Design review: a minibinder against a DUF4243 protein

The target was a DUF4243 domain-containing protein from Burkholderiales, possibly a single domain of it.

Target sequence: MTMQSVQQLDIFADSRDVMLRNDVLERLQRRDATAARTALERLAGDYPDDDTLAAMTMLVHELERATTAPFADHAALASARRHLEDEVVPAARRTLSAQTVHAWLAPCWRELSARAATLAFRGTDAENHAAPLWLLAGDWAAARDAVEGIESWWRIPAPLAWMTEARYRAAGLDTAWPLLAELAWLAPVRFAALLSALGDASLDTLRRRFDAAFPGTGEVDDYAWFPAWLLVVKPALAGQLGEARVQRDRAASRATALLGEILRREHEGDQHELVSLRQAFSRMHAGLFEAYMATRNVQHR

Starting binder sequence: MTELQIKFLATATLAQRAIYRLKKLGQIEKARKRMQKLADEYEELKREGLLTEALQTLFEDIKREFEKKVKKVREEAARS

Predicted starting complex, target first:
Amino acid sequence: MTMQSVQQLDIFADSRDVMLRNDVLERLQRRDATAARTALERLAGDYPDDDTLAAMTMLVHELERATTAPFADHAALASARRHLEDEVVPAARRTLSAQTVHAWLAPCWRELSARAATLAFRGTDAENHAAPLWLLAGDWAAARDAVEGIESWWRIPAPLAWMTEARYRAAGLDTAWPLLAELAWLAPVRFAALLSALGDASLDTLRRRFDAAFPGTGEVDDYAWFPAWLLVVKPALAGQLGEARVQRDRAASRATALLGEILRREHEGDQHELVSLRQAFSRMHAGLFEAYMATRNVQHR
Amino acid sequence: MTELQIKFLATATLAQRAIYRLKKLGQIEKARKRMQKLADEYEELKREGLLTEALQTLFEDIKREFEKKVKKVREEAARS
């Protein structure tokens, strides 16, 4: 036995573990459960202490348990979500490249979303519904369809927020303005959260202007006034904002509708009751009325 | 998103607002209070296993902006 023979065998054995790992990875990327299991068994047989075995085993098992069976109840969905988040996602991150891991996981989220289709929306357990899962899967049309199945969804903060995000992601900010306004009125906390989550450059620019200029309390409820403020600084959005469902029990929603009417009358030259409408608007929000009047002074110069 | 993540994102928006408005020494404490609330909620997300890479990046960016803005305001006050 020569020293070169031992070294060559050691080098070849190291190459063999790399080749066997790559075989498992290729079959995992094709999402072929049977082929991936076979490749995994060869790796485990030859290298039973290989550090990658636990994570690869989790991913192969996930492919083997793939199913179209609807969830029996919300607890079953919650359990499946926790398993995917706590076990499968970390295993995928350890096993797959950063470039491929999201694409590999997307079918896992789609599976959960599709299997959740028969579960009704529950306000006390909003996260266990197909709609937010479709958003995680990146299927904006399926998310919209799932929200549309919720009775009176536009009156409920969570479904309204889901629909707003789905419309924004599918077709951009211009299509989302009516729902953004409704969300700001109904649920300022969720609206503020969505502003951070969307990361839209145009919306961020408008948010910074609002933050700098809006004469409010500094609390999250200020954002209920964002649509009315938007009509002051961008009256061209009156058409889109006019499509929003007015919420008559919300002062900020009524103020937005009133300012839209004021702007329409000004544009058409209709002076009837304009003074009374402006006085009503000033009683709703004095600081915002002052900002509105400042735009009139510039135009009248 | 879970309720804790929604709460964190809303607090992040308010913290960014306070940082953007920060122009004078007297406004630092208001922005600091917002940043402390954001940091407390960040740690709660970490404890509950709800912290995502995106939320971590957002927090670090806001913290960096806060520190930069506080430094700028203090330097400007020192010149007067």

All structures and binding outcomes here were computed, and none was measured.

Step 1 made the binder swaps E3D and L9A, a predicted regression from the starting design, which remained the template for further swaps. Both sat in helix 1. Binder E3 had formed a salt bridge with target R190, which the shorter aspartate hardly reached. Binder L9 had rested against target A193 and S196; alanine kept the A193 contact and a backbone hydrogen bond to S196 but no longer packed against that serine. Either loss of reach could have been responsible.

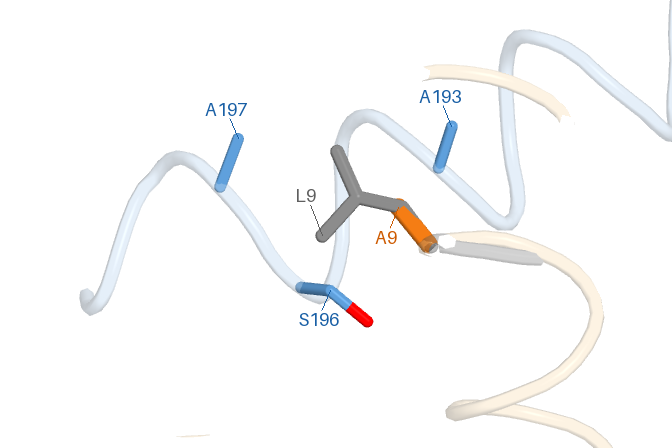
Binder L9A near target A193, S196 and A197, with the old side chain in gray, the new one in orange and target residues in blue. Each close-up shows one of several predicted models, with close polar atoms joined by dashes; the discussion ignores those that don't recur across predictions.

Step 2 looked at L9D with R21L, and the prediction was sharply reduced binding. The binder could no longer be placed reliably on the target, so the template stayed. Aspartate put a charge where binder L9 had met target A193 and S196, a patch with no positive side chain to balance it. Leucine removed the arginine that had hydrogen-bonded to the backbone of target D211 and leaned on D211 and A212. Both helix 1 swaps were plausible causes.

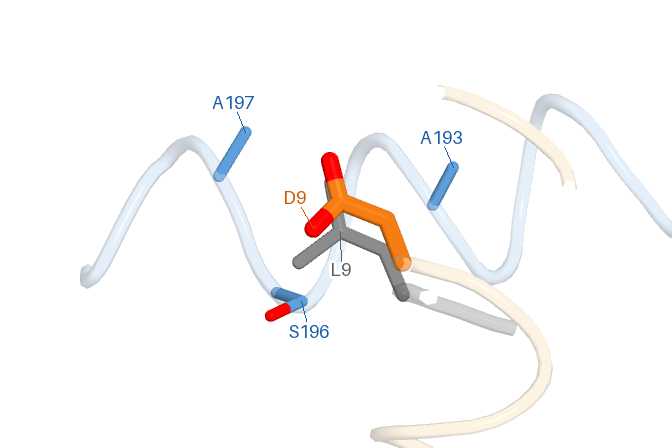
Binder L9D beside target A193, S196 and A197.

For the T13A and E53P variant in step 3, predicted affinity improved, and it became the template. Binder T13, in helix 1, had fitted against target A192, R207 and Y223, with hydrogen bonds to S196 and the A192 backbone. Alanine kept only the Y223 contact. Binder M1 and I6 gained contacts with target A197 and A193, respectively, while binder L9 lost its hydrogen bond to target S196. A smaller residue may have let the helix settle more comfortably. However, binder P53 in helix 3 also met target R93, where glutamate had made no lasting contact, so the credit could not be assigned.

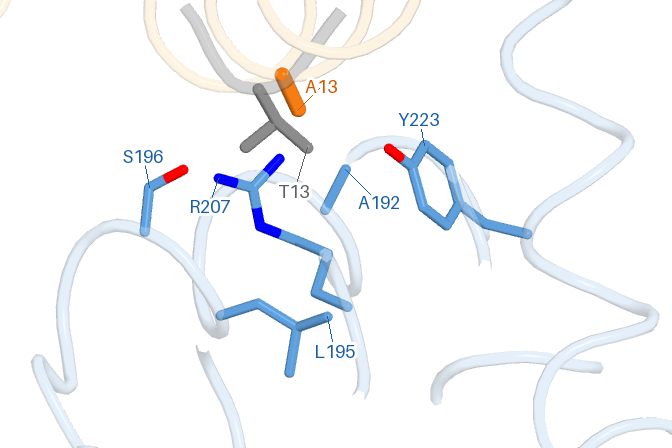
Binder T13A among target A192, L195, S196, R207 and Y223.

Step 4, E3D with Y20D, was a large predicted regression from the template and was dropped. Binder D3 again fell short of a salt bridge with target R190. Further along helix 1, binder Y20 had lain against target R208, whereas aspartate found no stable partner, and binder Q16 lost its hydrogen bond to target R207. A negative charge might seem suited to these arginines, but aspartate probably lacked the reach and broad surface of the ring.

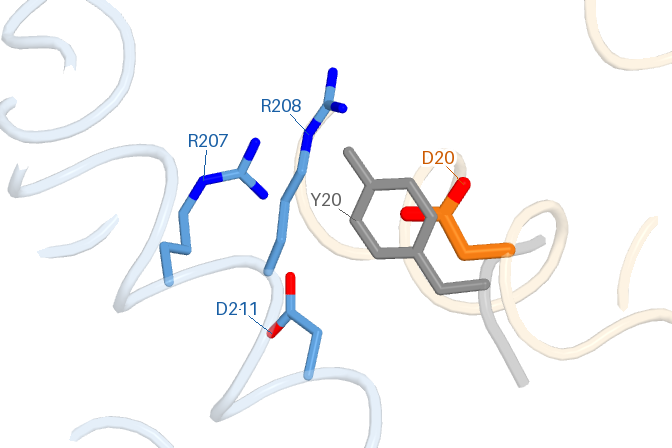
Binder Y20D near target R207, R208 and D211.

Step 5 tried A10V with L58E, which greatly reduced modelled binding, and neither was kept. In helix 1, valine retained alanine's contact with target V189 and added V220, while binder I6 came away from target R190. Binder position 58, in helix 3, had no persistent target contact as either residue. The contacts did not explain so large a drop. Valine's weaker preference for helices, or a charge disturbing the binder's own packing, might have contributed.

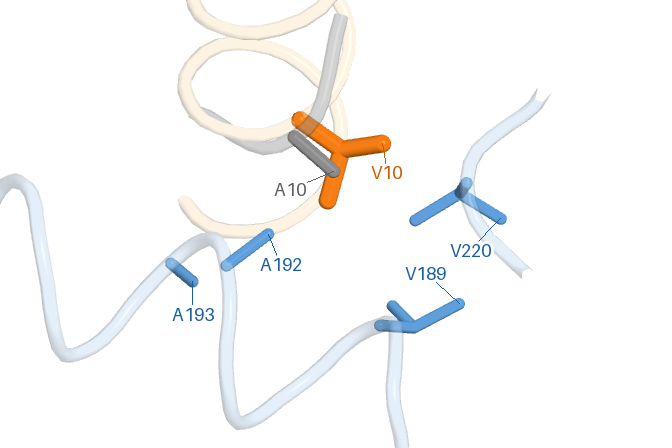
Binder A10V with target V189, A192, A193 and V220.

For the T11N, D61K and I62V variant in step 6, computed affinity rose, and all three swaps entered the template. None of these binder positions, 11 in helix 1 or 61 and 62 in helix 3, consistently touched the target before or after. Binder L9 recovered its backbone hydrogen bond to target S196, while binder M1 and I6 gave up the contacts gained in step 3. These shifts offered no clear explanation; an indirect effect on helix packing or surface charge was possible.

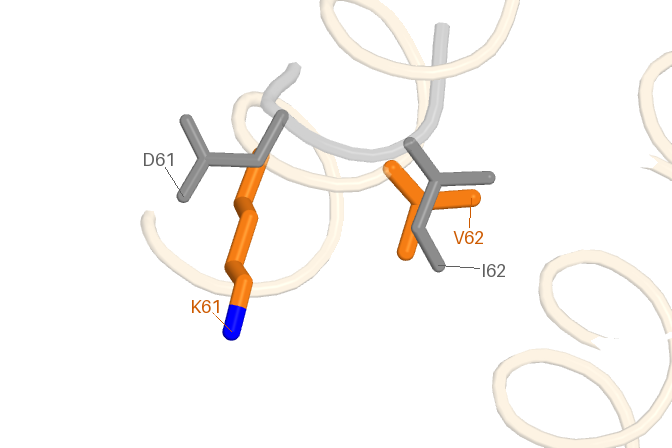
Binder D61K and I62V, with no target residue near enough to be drawn.

Step 7, L14M with R17H, was a predicted improvement on the template and replaced it. Both sat in helix 1. Binder L14 had touched only target V220, whereas the longer, flexible methionine spread across E219, V220 and Y223. Binder R17 had formed salt bridges with target D211 and D222; histidine hydrogen-bonded to both and also nestled against G218 and Y223. Binder L9, A10 and A13 gained packing against target A197, A193 and A192, respectively, although binder E3 and I6 let go of target R190 and binder R21 lost its bond to the target D211 backbone. Together the swaps appeared to seat the middle of the helix more snugly.

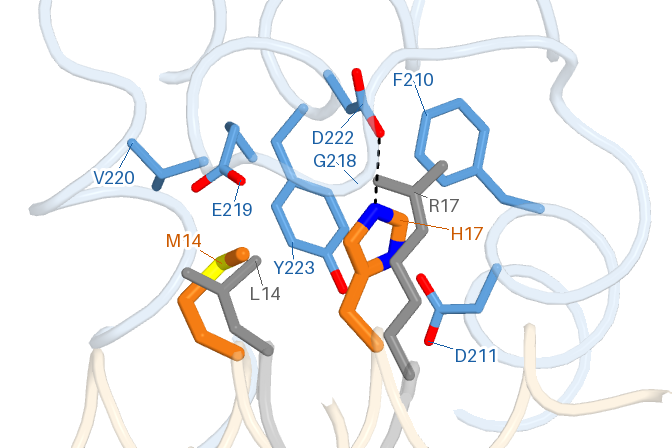
Binder R17H and L14M with target D211, G218, E219, V220, D222 and Y223.

Step 8 looked at A13L with P53E, and the predicted call was weaker binding, leaving the template unchanged. Binder A13 had by then been touching target A192, with backbone hydrogen bonds to S196 and R207. Leucine packed more widely, against target A192, L195, R207 and Y223. Binder E53 formed a salt bridge with target R93, which proline had only grazed in this template. Yet binder H17 lost its hydrogen bonds to target D211 and D222, suggesting that bulk at binder position 13 had shifted the histidine one turn away.

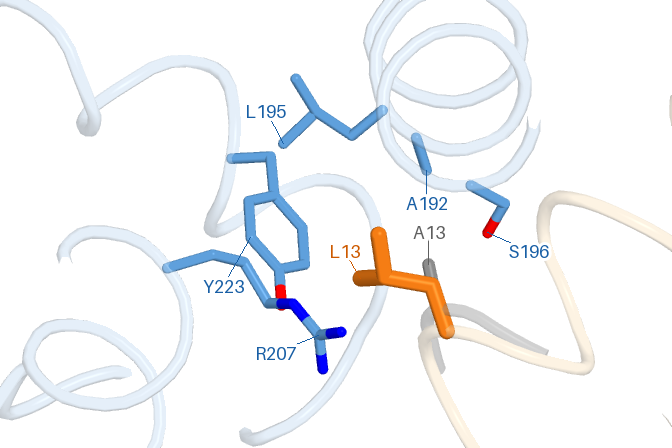
Binder A13L among target A192, L195, S196, R207 and Y223.

For the A13I and Q16Y variant in step 9, expected affinity declined steeply, and the template stood. No dependable bound arrangement emerged, so only the old contacts offered clues. Isoleucine put a branched side chain where alanine had fitted against target A192. Tyrosine replaced a helix 1 glutamine that had both hydrogen-bonded to and lain along target R207. Enlarging both residues may have crowded that arginine.

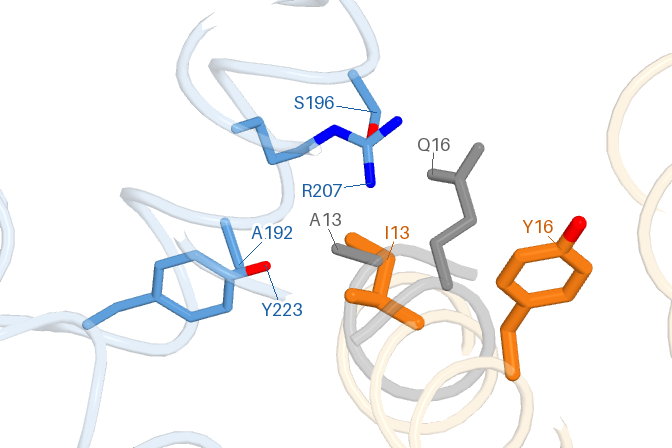
Binder A13I and Q16Y near target A192, S196, R207 and Y223.

Step 10, K23A with L58F, was a large computed regression and was not carried forward. Binder K23, in the loop after helix 1, had donated a hydrogen bond to the backbone of target A212, which an alanine side chain could not do. Binder position 58 only brushed target S196 as either residue. Meanwhile, binder L9 and A13 lost backbone hydrogen bonds to target S196 and R207, respectively, and binder A10 left target A193. The missing loop anchor or the bulkier ring could have unsettled helix 1.

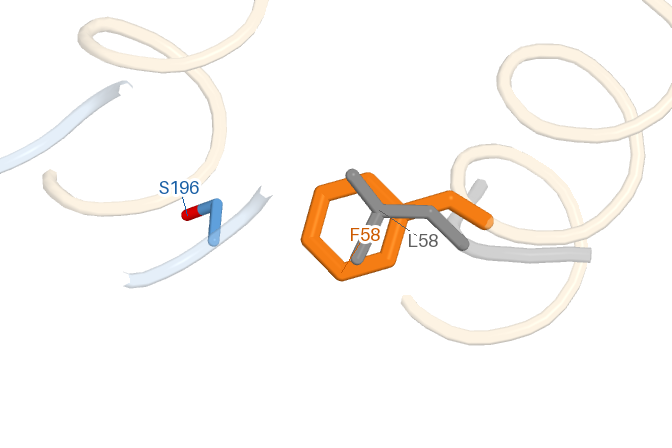
Binder L58F beside target S196.

Step 11 tried A10M with H17L, and predicted binding fell a long way, so the template was retained. The variant had no trustworthy position on the target. Binder A10 had sat against target V189 and A193, where methionine may have been too large, a reading consistent with the earlier valine result. Leucine could not reproduce the hydrogen bonds from binder H17 to target D211 and D222, and would have offered those acidic residues only a nonpolar surface.

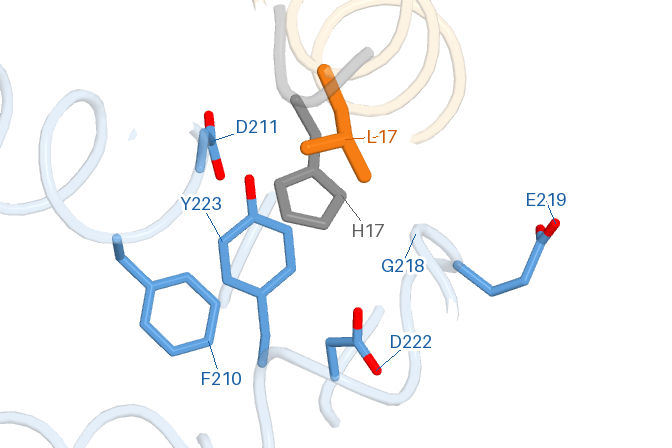
Binder H17L with target F210, D211, G218, E219, D222 and Y223.

For the A13I and H17R variant in step 12, modelled affinity declined, and both swaps were discarded. Isoleucine extended alanine's packing from target A192 to S196, R207 and Y223, and arginine restored the salt bridges to target D211 and D222 but lacked histidine's contacts with G218 and Y223. Binder L9, A10 and Q16 lost packing against target A197, A193 and R207, respectively. As in step 8, larger side chains seemed to gain local contacts at their neighbours' expense.

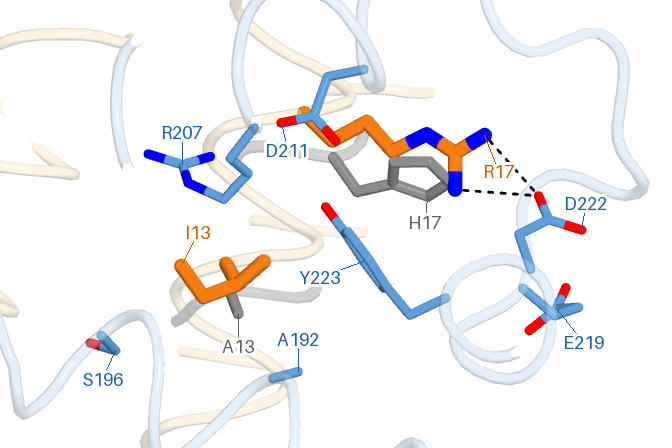
Binder H17R and A13I near target A192, S196, R207, D211, D222 and Y223.

Step 13, L9S with K23I, was a large predicted regression from the template, which stayed in place. The binder adopted a different pose, in which neither new residue held on to the target. Small, polar serine gave up leucine's coverage of target A193, S196 and A197, and isoleucine lacked lysine's hydrogen bond to the target A212 backbone. Removing two widely separated anchors probably let the binder shift.

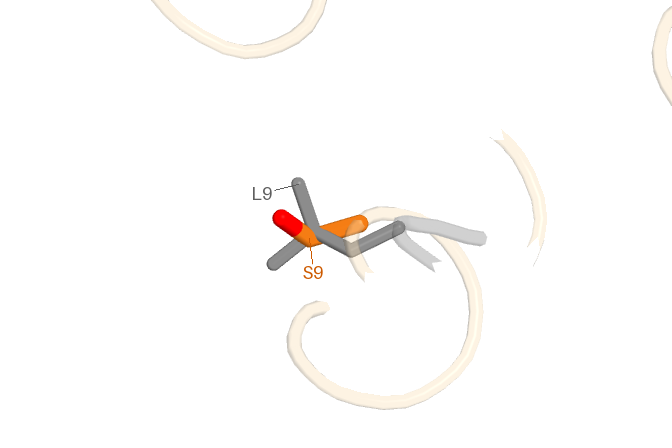
Binder L9S, with the old binder laid onto the new pose and no target residue near enough to be drawn.

Step 14 looked at M1Y, Y20F and E65R, which left predicted binding about the same and were not adopted. At the binder's N terminus, tyrosine met target A197, whereas methionine had only skimmed target E127. Binder F20 stayed against target R208 and D211 but lost tyrosine's packing with R207 and hydrogen bond to R208. In helix 3, E65R traded a salt bridge with target R208 for one with D204, bringing positive charge close to target R207 and R208. Gains and losses may have cancelled.

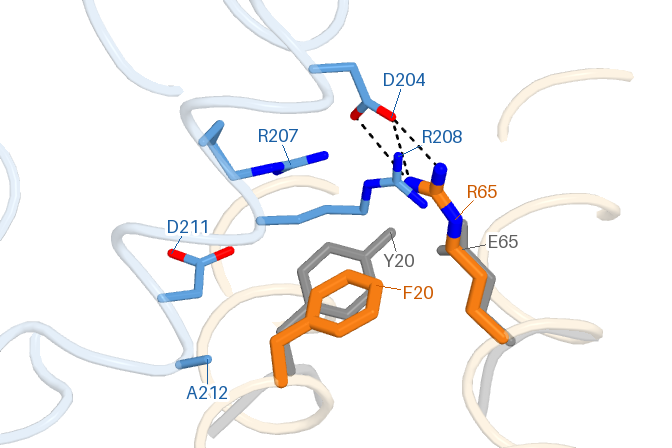
Binder Y20F and E65R near target D204, R207, R208, D211 and A212.

The best design was the template from step 7, carrying T11N, T13A, L14M, R17H, E53P, D61K and I62V. It was predicted to bind far better than the start, with a confidently modelled interface.

Final binder sequence: MTELQIKFLANAAMAQHAIYRLKKLGQIEKARKRMQKLADEYEELKREGLLTPALQTLFEKVKREFEKKVKKVREEAARS

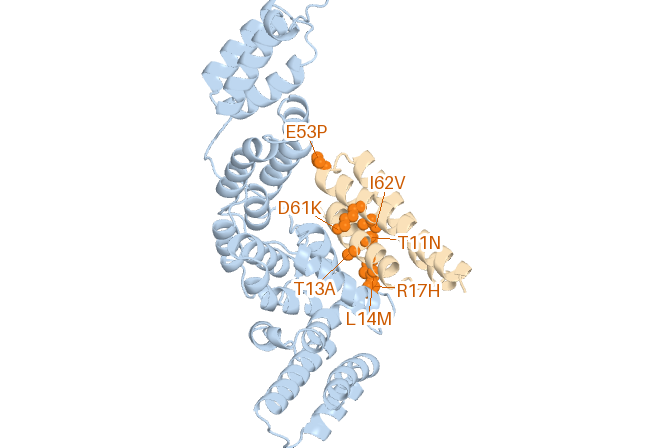
The whole final complex, with the target in pale blue, the binder in pale orange and side chains that differ from the start as orange spheres.

The predictions favored an interface carried by binder helix 1, although swaps always came in groups, so each residue preference remained an inference. Against the target stretch from V189 to A197, they favored a hydrophobic leucine at binder position 9 and small alanines at 10 and 13. Further along, they favored flexible, nonpolar M14 over target V220 and Y223, and compact, hydrogen-bonding H17 between target D211 and D222. Binder Q16 supplied a polar partner for target R207, and an aromatic ring at binder position 20 covered target R208.

Around that core, binder R21, K23 and R34 hydrogen-bonded to the target backbone between A212 and G218. Complementary charges completed the final model: binder R21 with target D222, binder K30 and R34 with target E219, binder K61 with target D204, and binder E65 with target R208. The salt bridge from binder E3 to target R190 appeared dispensable.

The predictions disfavored variants with small or polar replacements for binder L9, added bulk at 10 or 13, leucine at 17 or 21, aspartate at 20, or the loss of Q16, K23 or L58. Above all, they favored a helix that stayed seated through its middle over extra contacts from any one large side chain.